The target is Ras GTPase-activating protein 1 from Homo sapiens.

Target sequence: GSSGSSGRRVRAILPYTKVPDTDEISFLKGDMFIVHNELEDGWMWVTNLRTDEQGLIVEDLVEEVSGPSSG

Starting minibinder: SLNLYKRFLRRRLRRVRRRIRREKDPERLARAEAFEAVVEAFLAALPGIEDATAEEAAAIIAEVGGVVGPESYYFQLRARQFLLVLEYARENQ

Predicted complex (target, then binder):
Amino acid sequence: GSSGSSGRRVRAILPYTKVPDTDEISFLKGDMFIVHNELEDGWMWVTNLRTDEQGLIVEDLVEEVSGPSSG
Amino acid sequence: SLNLYKRFLRRRLRRVRRRIRREKDPERLARAEAFEAVVEAFLAALPGIEDATAEEAAAIIAEVGGVVGPESYYFQLRARQFLLVLEYARENQ
């Protein structure tokens, strides 16, 4: 099977302001994301569920949302 | 921990270096190079220890600011994020 296919959810543990002219997105502490692909070097292509912005974030600034999500 | 922030910085550095190699717009290239310099300065200033006190963190920030310019936009964002990463790591231990 192909790698990078995931619907994982992660939550920002810190705020982040994107570097201009990059594919990054900015976010606030506590923002939730859907992870679409994991790229090399721990970068992830995600959608921020609050802003609907799609772009790159680094996994080091988020934590996996691992509690029960549905029964 | 400082290992967490170092991994973050290394990932940022690899990404921006790829952008620099492919960027043809001089203005965007200059901005990317300024950002790269800040990341490199932080990586060079961070110690090999896994944690830093508030005093040690302030000293690292001051050192980097002296190298890249303390009023640099990219420096101020990275310095603020550095402190927040340390705070988060302590709160989750």
């Amino acid at each position: 099977g192909s790698s990078g296919s995931s619907g994982r959810r992660v939550r920002a543990i810190l705020p982040y302001t994107k570097v201009p002219d990059t594919d990054e997105i900015s976010f606030l502490k506590g923002d939730m994301f859907i992870v679409h692909n994991e790229l090399e070097d721990g970068w992830m292509w995600v959608t921020n569920l609050r802003t609907d912005e799609q772009g790159l974030i680094v996994e080091d600034l988020v934590e996996e949302v691992s509690g029960p999500s549905s029964g | 921990s400082l290992n967490l922030y170092k991994r973050f910085l290394r990932r940022r550095l690899r990404r921006v270096r790829r952008r620099i190699r492919r960027e043809k717009d001089p203005e965007r290239l200059a901005r990317a190079e300024a950002f790269e310099a800040v990341v490199e300065a932080f990586l060079a200033a961070l110690p090999g220890i896994e944690d830093a006190t508030a005093e040690e963190a302030a000293a690292i920030i001051a050192e980097v600011g002296g190298v890249v310019g303390p009023e640099s936009y990219y420096f101020q964002l990275r310095a603020r994020q550095f402190l927040l990463v340390l705070e988060y790591a302590r709160e989750n231990q």

All structures and binding outcomes described here were predicted by computation, not measured in an assay.

The first mutant changed the binder's L to D at position 84, in helix 4. Computed binding went up. Both side chains rested against target P15, and aspartate added no polar bond. Elsewhere, binder R11 gained packing on target D60 but lost it on G42, and backbone hydrogen bonds to target D60 and W43 disappeared. These shifts did not explain the gain. The mutant became the running best.

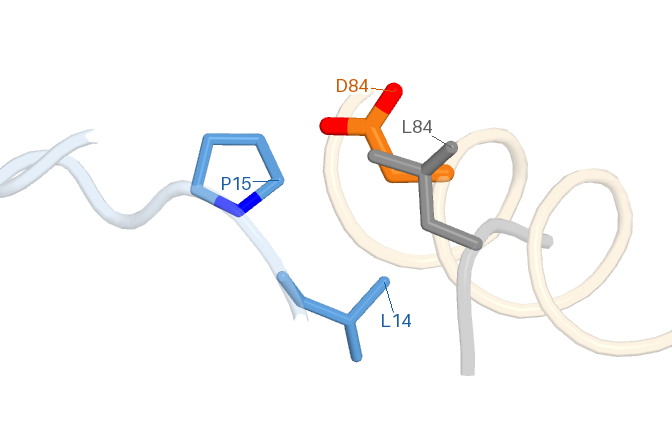
L to D at binder position 84 near target L14 and P15, with the old side chain gray, the new one orange and target residues blue. These views use one predicted model apiece and draw its polar contacts as dashes; a bond that most other predictions lack is treated as absent in the text.

Next came R to Q at position 12, in helix 1, and the modelled interaction became much stronger. Arginine had formed a salt bridge with target E24 and packed against W43. Glutamine kept the W43 contact and hydrogen-bonded to both Y16 and E24, while binder R11 gained a salt bridge to target D41. A shorter, neutral amide probably fitted among these aromatic and acidic residues better than a long, charged side chain. Q12 was carried forward.

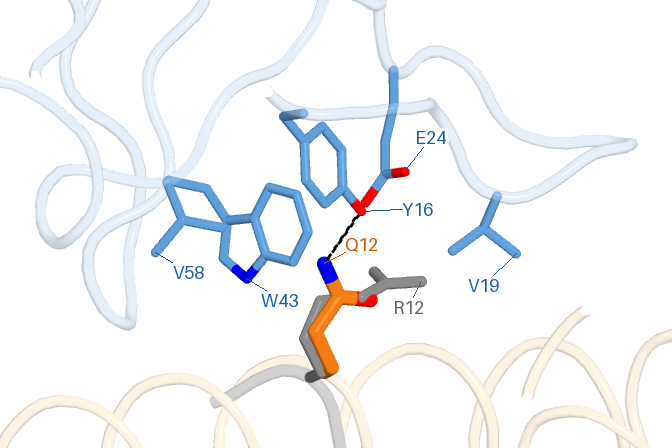
R to Q at binder position 12, with target Y16, V19, E24, W43 and V58.

The third mutant combined R to K at position 28, in helix 2, with Q to L at position 81, in helix 4. It was predicted to bind far worse. R28 had lain against target D21, and Q81 had only grazed Y16 and L61. The mutant could not be placed reliably on the target, so neither its contacts nor the share of each mutation could be established. Both were discarded.

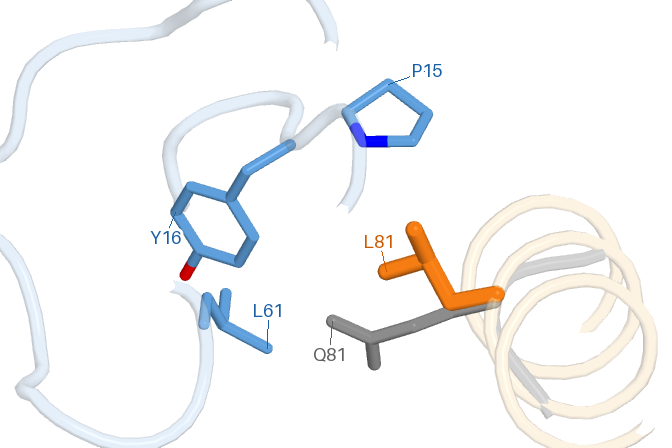
Q to L at binder position 81 near target P15, Y16 and L61, with the mutant laid onto the earlier design's pose.

Changing A to V at position 52 left computed binding essentially unchanged. Neither side chain at this loop position made steady contact with the target, so the extra bulk had nothing there to engage. A few contacts shifted elsewhere, and the running best kept alanine.

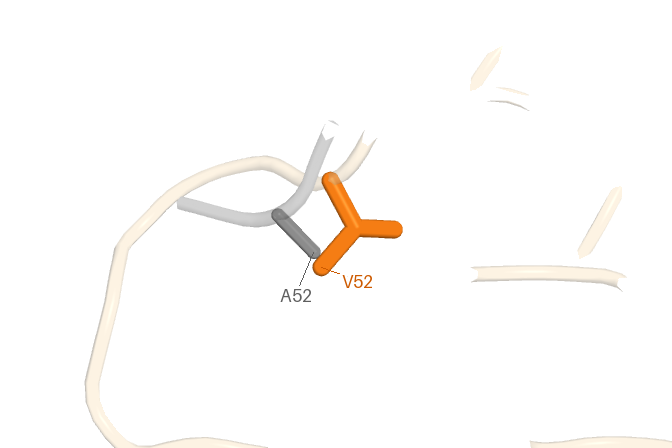
A to V at binder position 52, with no target residue close enough to be drawn.

Two mutations in helix 4 followed, R to Y at position 78 and Q to L at position 81. The modelled interface improved. R78 had merely brushed target Y16 and T17, whereas Y78 packed against Y16 and hydrogen-bonded to it. L81 also settled against Y16, which glutamine had hardly reached. An aromatic ring and an aliphatic side chain plausibly covered this tyrosine better than two flexible polar residues, although neither mutation could be credited alone. Both entered the running best.

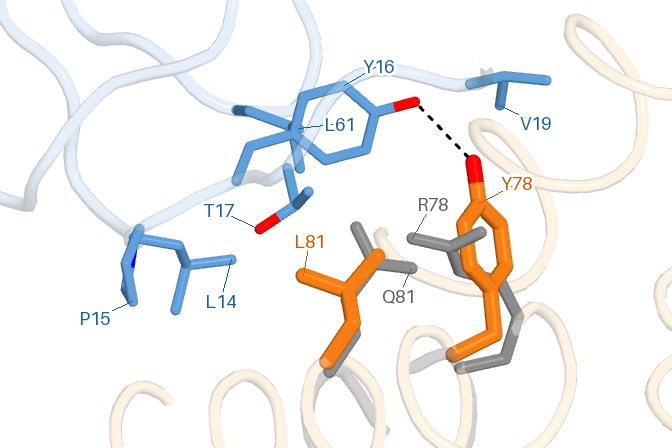
R to Y at binder position 78 and Q to L at position 81, with target Y16 and nearby L14, P15, T17, V19 and L61.

The next mutant paired F to L at position 35, in helix 2, with L to I at position 77, in helix 4. The predicted effect was negative. Position 35 still touched target V19 and position 77 still touched T17, but binder Y78 lost its packing and hydrogen bond with target Y16. The smaller leucine or the β-branched isoleucine may have altered how the helices sat together. The pair was rejected.

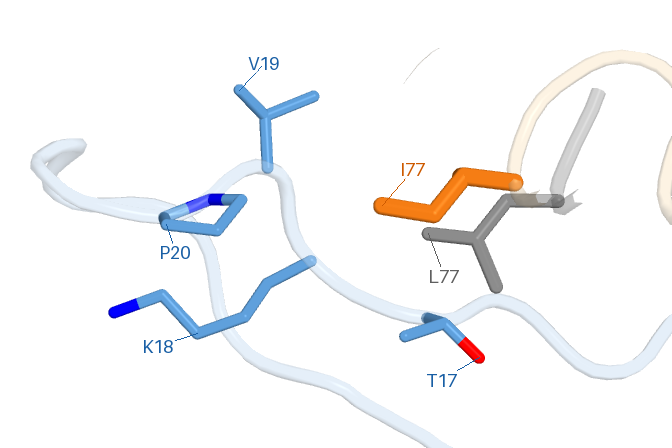
L to I at binder position 77, with target T17, K18, V19 and P20.

With R to S at position 28, the design was predicted to bind about as well as before. Arginine had packed against target D21 and formed a salt bridge with it, while the short serine made no lasting contact. That bridge appeared dispensable, perhaps because binder R31 also paired with D21. The running best was unchanged.

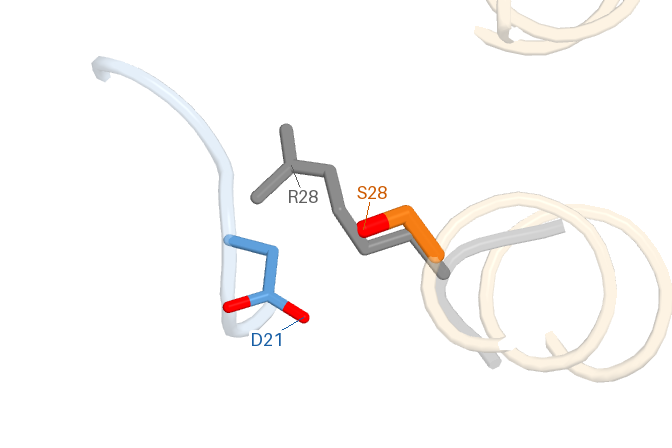
R to S at binder position 28, beside target D21.

E to Q at position 91, near the end of helix 4, had a neutral predicted effect. Glutamate had formed a salt bridge with target K29, which the uncharged glutamine scarcely reached. Ion pairs exposed to water often contribute little, and this may have been such a pair. E91 stayed.

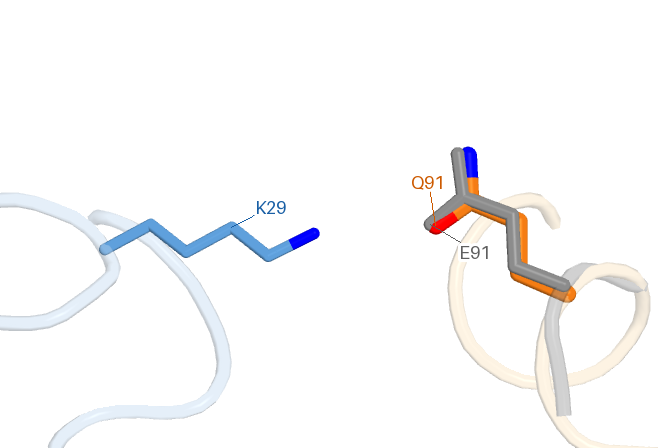
E to Q at binder position 91, beside target K29.

After F to L at position 8, in helix 1, computed binding held steady. The phenyl ring had touched target Y16, V58, D60 and L61. Leucine retained only V58 and L61, and binder Y78 and D84 lost some packing, while R11 gained contact with target V58. The site evidently tolerated a smaller hydrophobic residue, but leucine was not adopted.

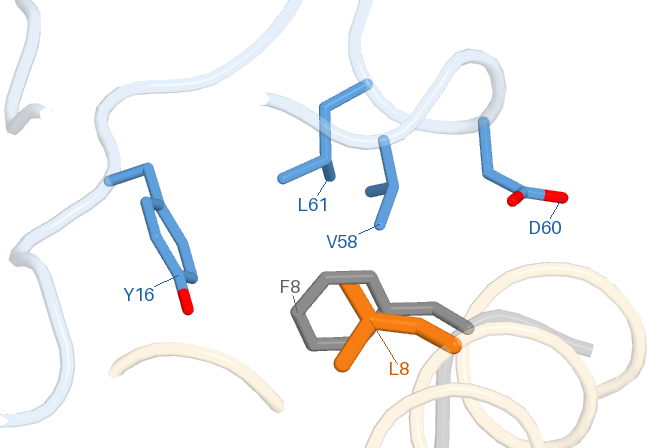
F to L at binder position 8, with target Y16, V58, D60 and L61.

Helix 2 then received R to K at position 28 and A to E at position 34. The modelled interaction stayed much the same. Lysine lost the salt bridge to target D21 and only skimmed that residue, and position 34 had no steady target contact before or after. K28 was therefore tolerable in this setting, leaving the third mutant's result unexplained. Neither mutation was retained.

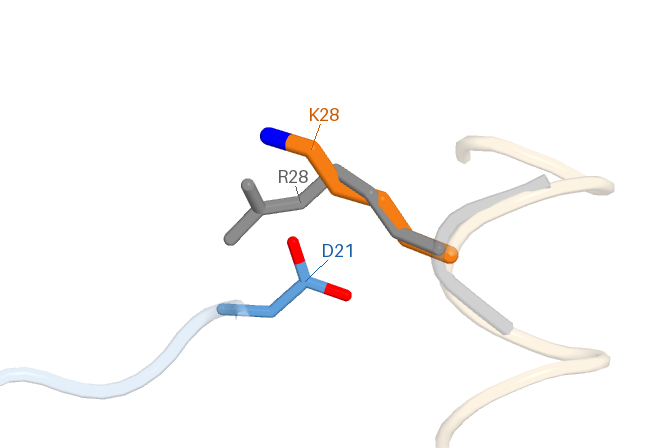
R to K at binder position 28, beside target D21.

Combining R to K at position 15, in helix 1, with Y to E at position 88, in helix 4, sent computed binding down sharply. R15 had lain against target W43, and Y88 against I13 and L14. No dependable binding arrangement emerged for the mutant. Lysine lacks the flat guanidinium group that suits a tryptophan ring, and glutamate is a poor partner for aliphatic side chains, so either mutation could have been responsible. Both were dropped.

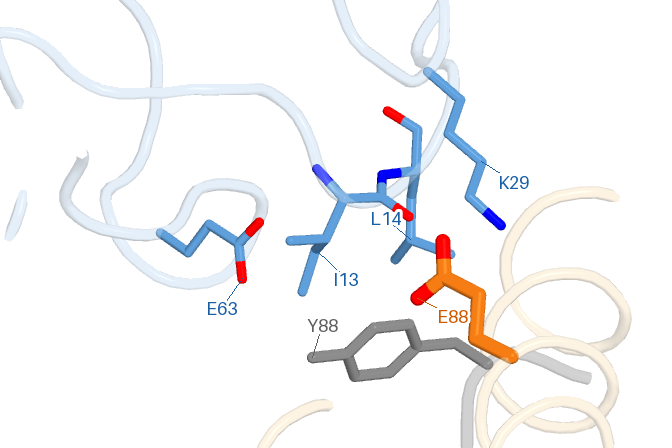
Y to E at binder position 88 near target I13, L14, K29 and E63, with the mutant laid onto the earlier design's pose.

The twelfth mutant carried R to Y at position 7, in helix 1, and D to I at position 84. Its predicted effect was strongly negative. R7 had formed a salt bridge with target D60, and D84 had touched P15. The mutant's placement was too uncertain to assign new contacts. Removing a positive charge beside an acidic loop, or introducing a β-branched residue beside P15, might have accounted for the loss. The running best stood.

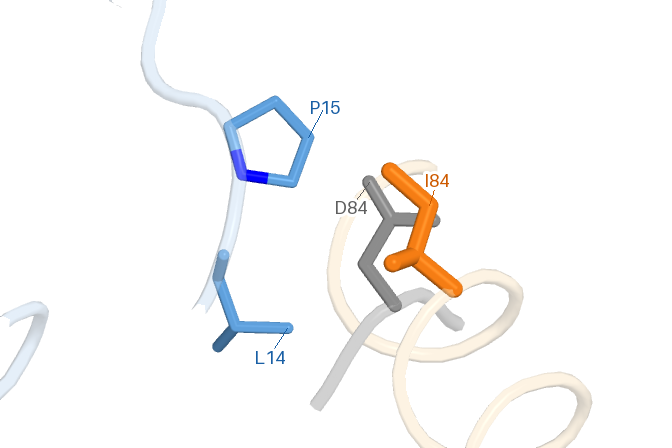
D to I at binder position 84, with target L14 and P15.

F to M at position 8 made no appreciable difference to computed binding. Of phenylalanine's target partners, methionine kept only D60, while binder R11 gained packing on target V58 and binder V85 on target L14. As with leucine, the aromatic ring seemed optional. F8 remained.

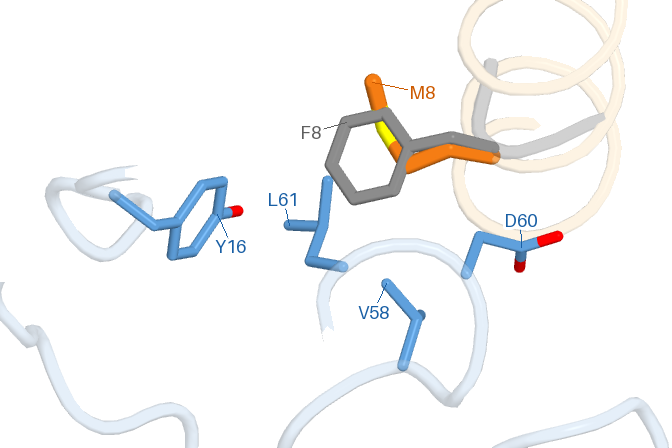
F to M at binder position 8, with target Y16, V58, D60 and L61.

When Y was changed to R at position 74, in helix 4, the modelled interface deteriorated greatly. Tyrosine had packed against target P20, a favorable pairing of rings. The mutant bound in a different orientation in the model, with R74 forming a salt bridge to target D60 and a hydrogen bond to the backbone of D41. These new bonds apparently did not make up for the original fit, and Y74 was kept.

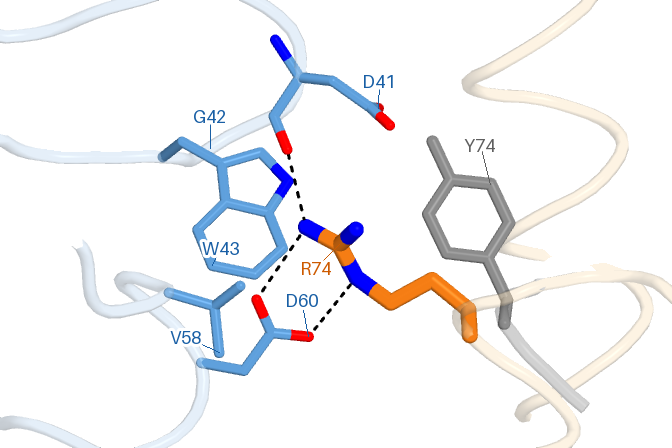
Y to R at binder position 74 near target D41, G42, W43, V58 and D60, with the old binder laid onto the new pose.

R to L at position 11, in helix 1, was combined with R to S at position 28. The modelled interaction grew far weaker. R11 had formed salt bridges with target D41, E59 and D60 and hydrogen-bonded to the D41 backbone. Leucine only packed against D41, and S28 hardly touched target D21. Binder R7 gained a bridge to target E59 without rescuing the design. Because S28 alone had been neutral, the loss most likely came from putting a nonpolar residue into this acidic cluster. The mutant was set aside.

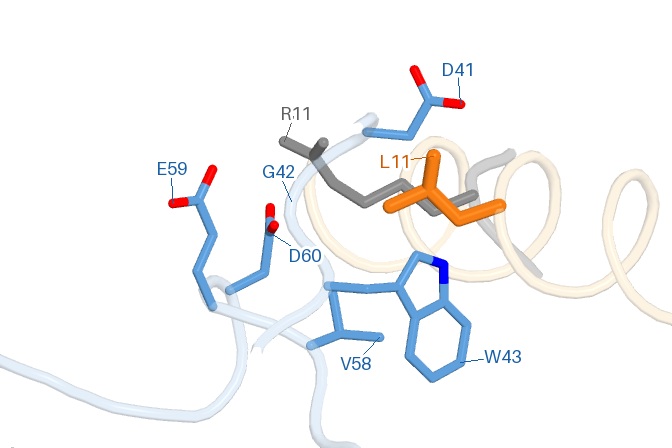
R to L at binder position 11, with target D41, G42, W43, V58, E59 and D60.

Reverting D to L at position 84 left the modelled interface about as good as before. Both residues packed against target P15. The earlier advantage of aspartate thus seemed to depend on the rest of the binder, and it did not establish a need for negative charge here. The running best kept D84.

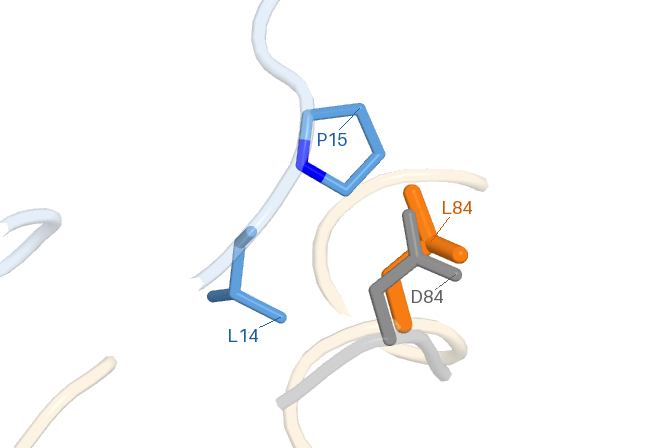
D to L at binder position 84, with target L14 and P15.

Q to R at position 12 was then joined by R to L at position 19, both in helix 1. Computed binding fell steeply. R12 formed a salt bridge with target E24, hydrogen-bonded to Y16 and packed against Y16 and W43. However, binder Y78 and L81 lost their packing on target Y16, and binder Y88 lost target L14. Position 19 only grazed the target around D21 and T22 in either form. Arginine may have crowded helix 4 away from Y16, consistent with the earlier gain from glutamine, though L19 could also have contributed. Neither mutation was accepted.

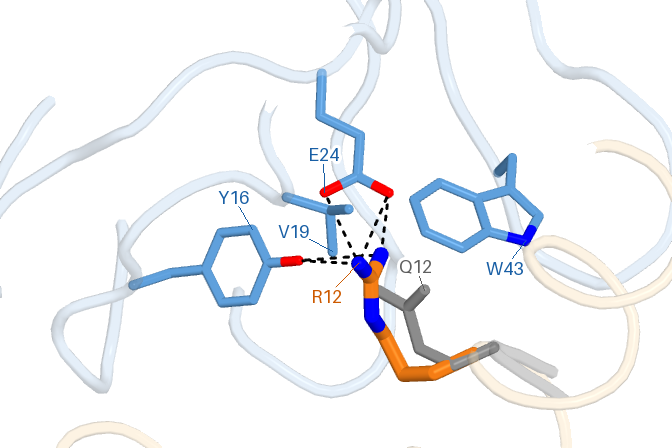
Q to R at binder position 12, with target Y16, V19, E24 and W43.

The overall best was the fifth mutant, which carried Q12, Y78, L81 and D84. It had a confidently modelled interface and was predicted to bind far better than the starting design.

Final sequence: SLNLYKRFLRRQLRRVRRRIRREKDPERLARAEAFEAVVEAFLAALPGIEDATAEEAAAIIAEVGGVVGPESYYFQLYARLFLDVLEYARENQ

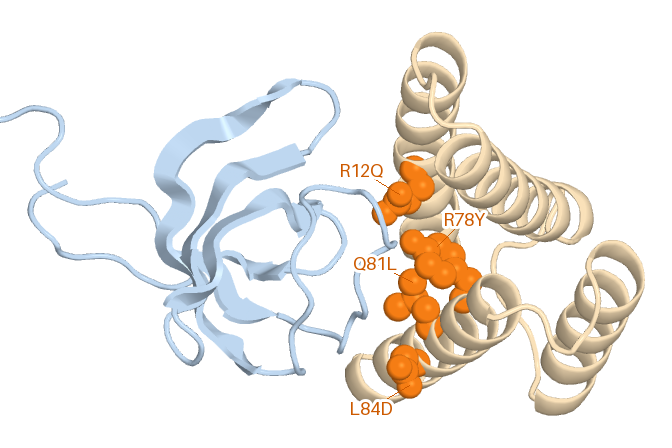
The whole final complex, with the target pale blue, the binder pale orange and side chains that differ from the start as orange spheres.

For this target, the predictions favored a binder whose helix 1 supplied arginine at position 11 to the acidic cluster of D41, E59 and D60, and glutamine at position 12 to hydrogen-bond with Y16 and E24. From helix 4, they favored Y78 and L81 together against target Y16, and Y74 against target P20. Binder R7, R15, F35, L77 and Y88 were also prudent to keep, although each was changed only alongside another mutation.

The models were more permissive at binder position 8, which accepted phenylalanine, leucine or methionine, and at position 84, which ultimately accepted aspartate or leucine. The salt bridges from positions 28 and 91 were individually dispensable. The predictions argued against leucine at position 11 and arginine at positions 12 and 74, and they cautioned against disturbing the packing around target Y16, even in exchange for a new salt bridge.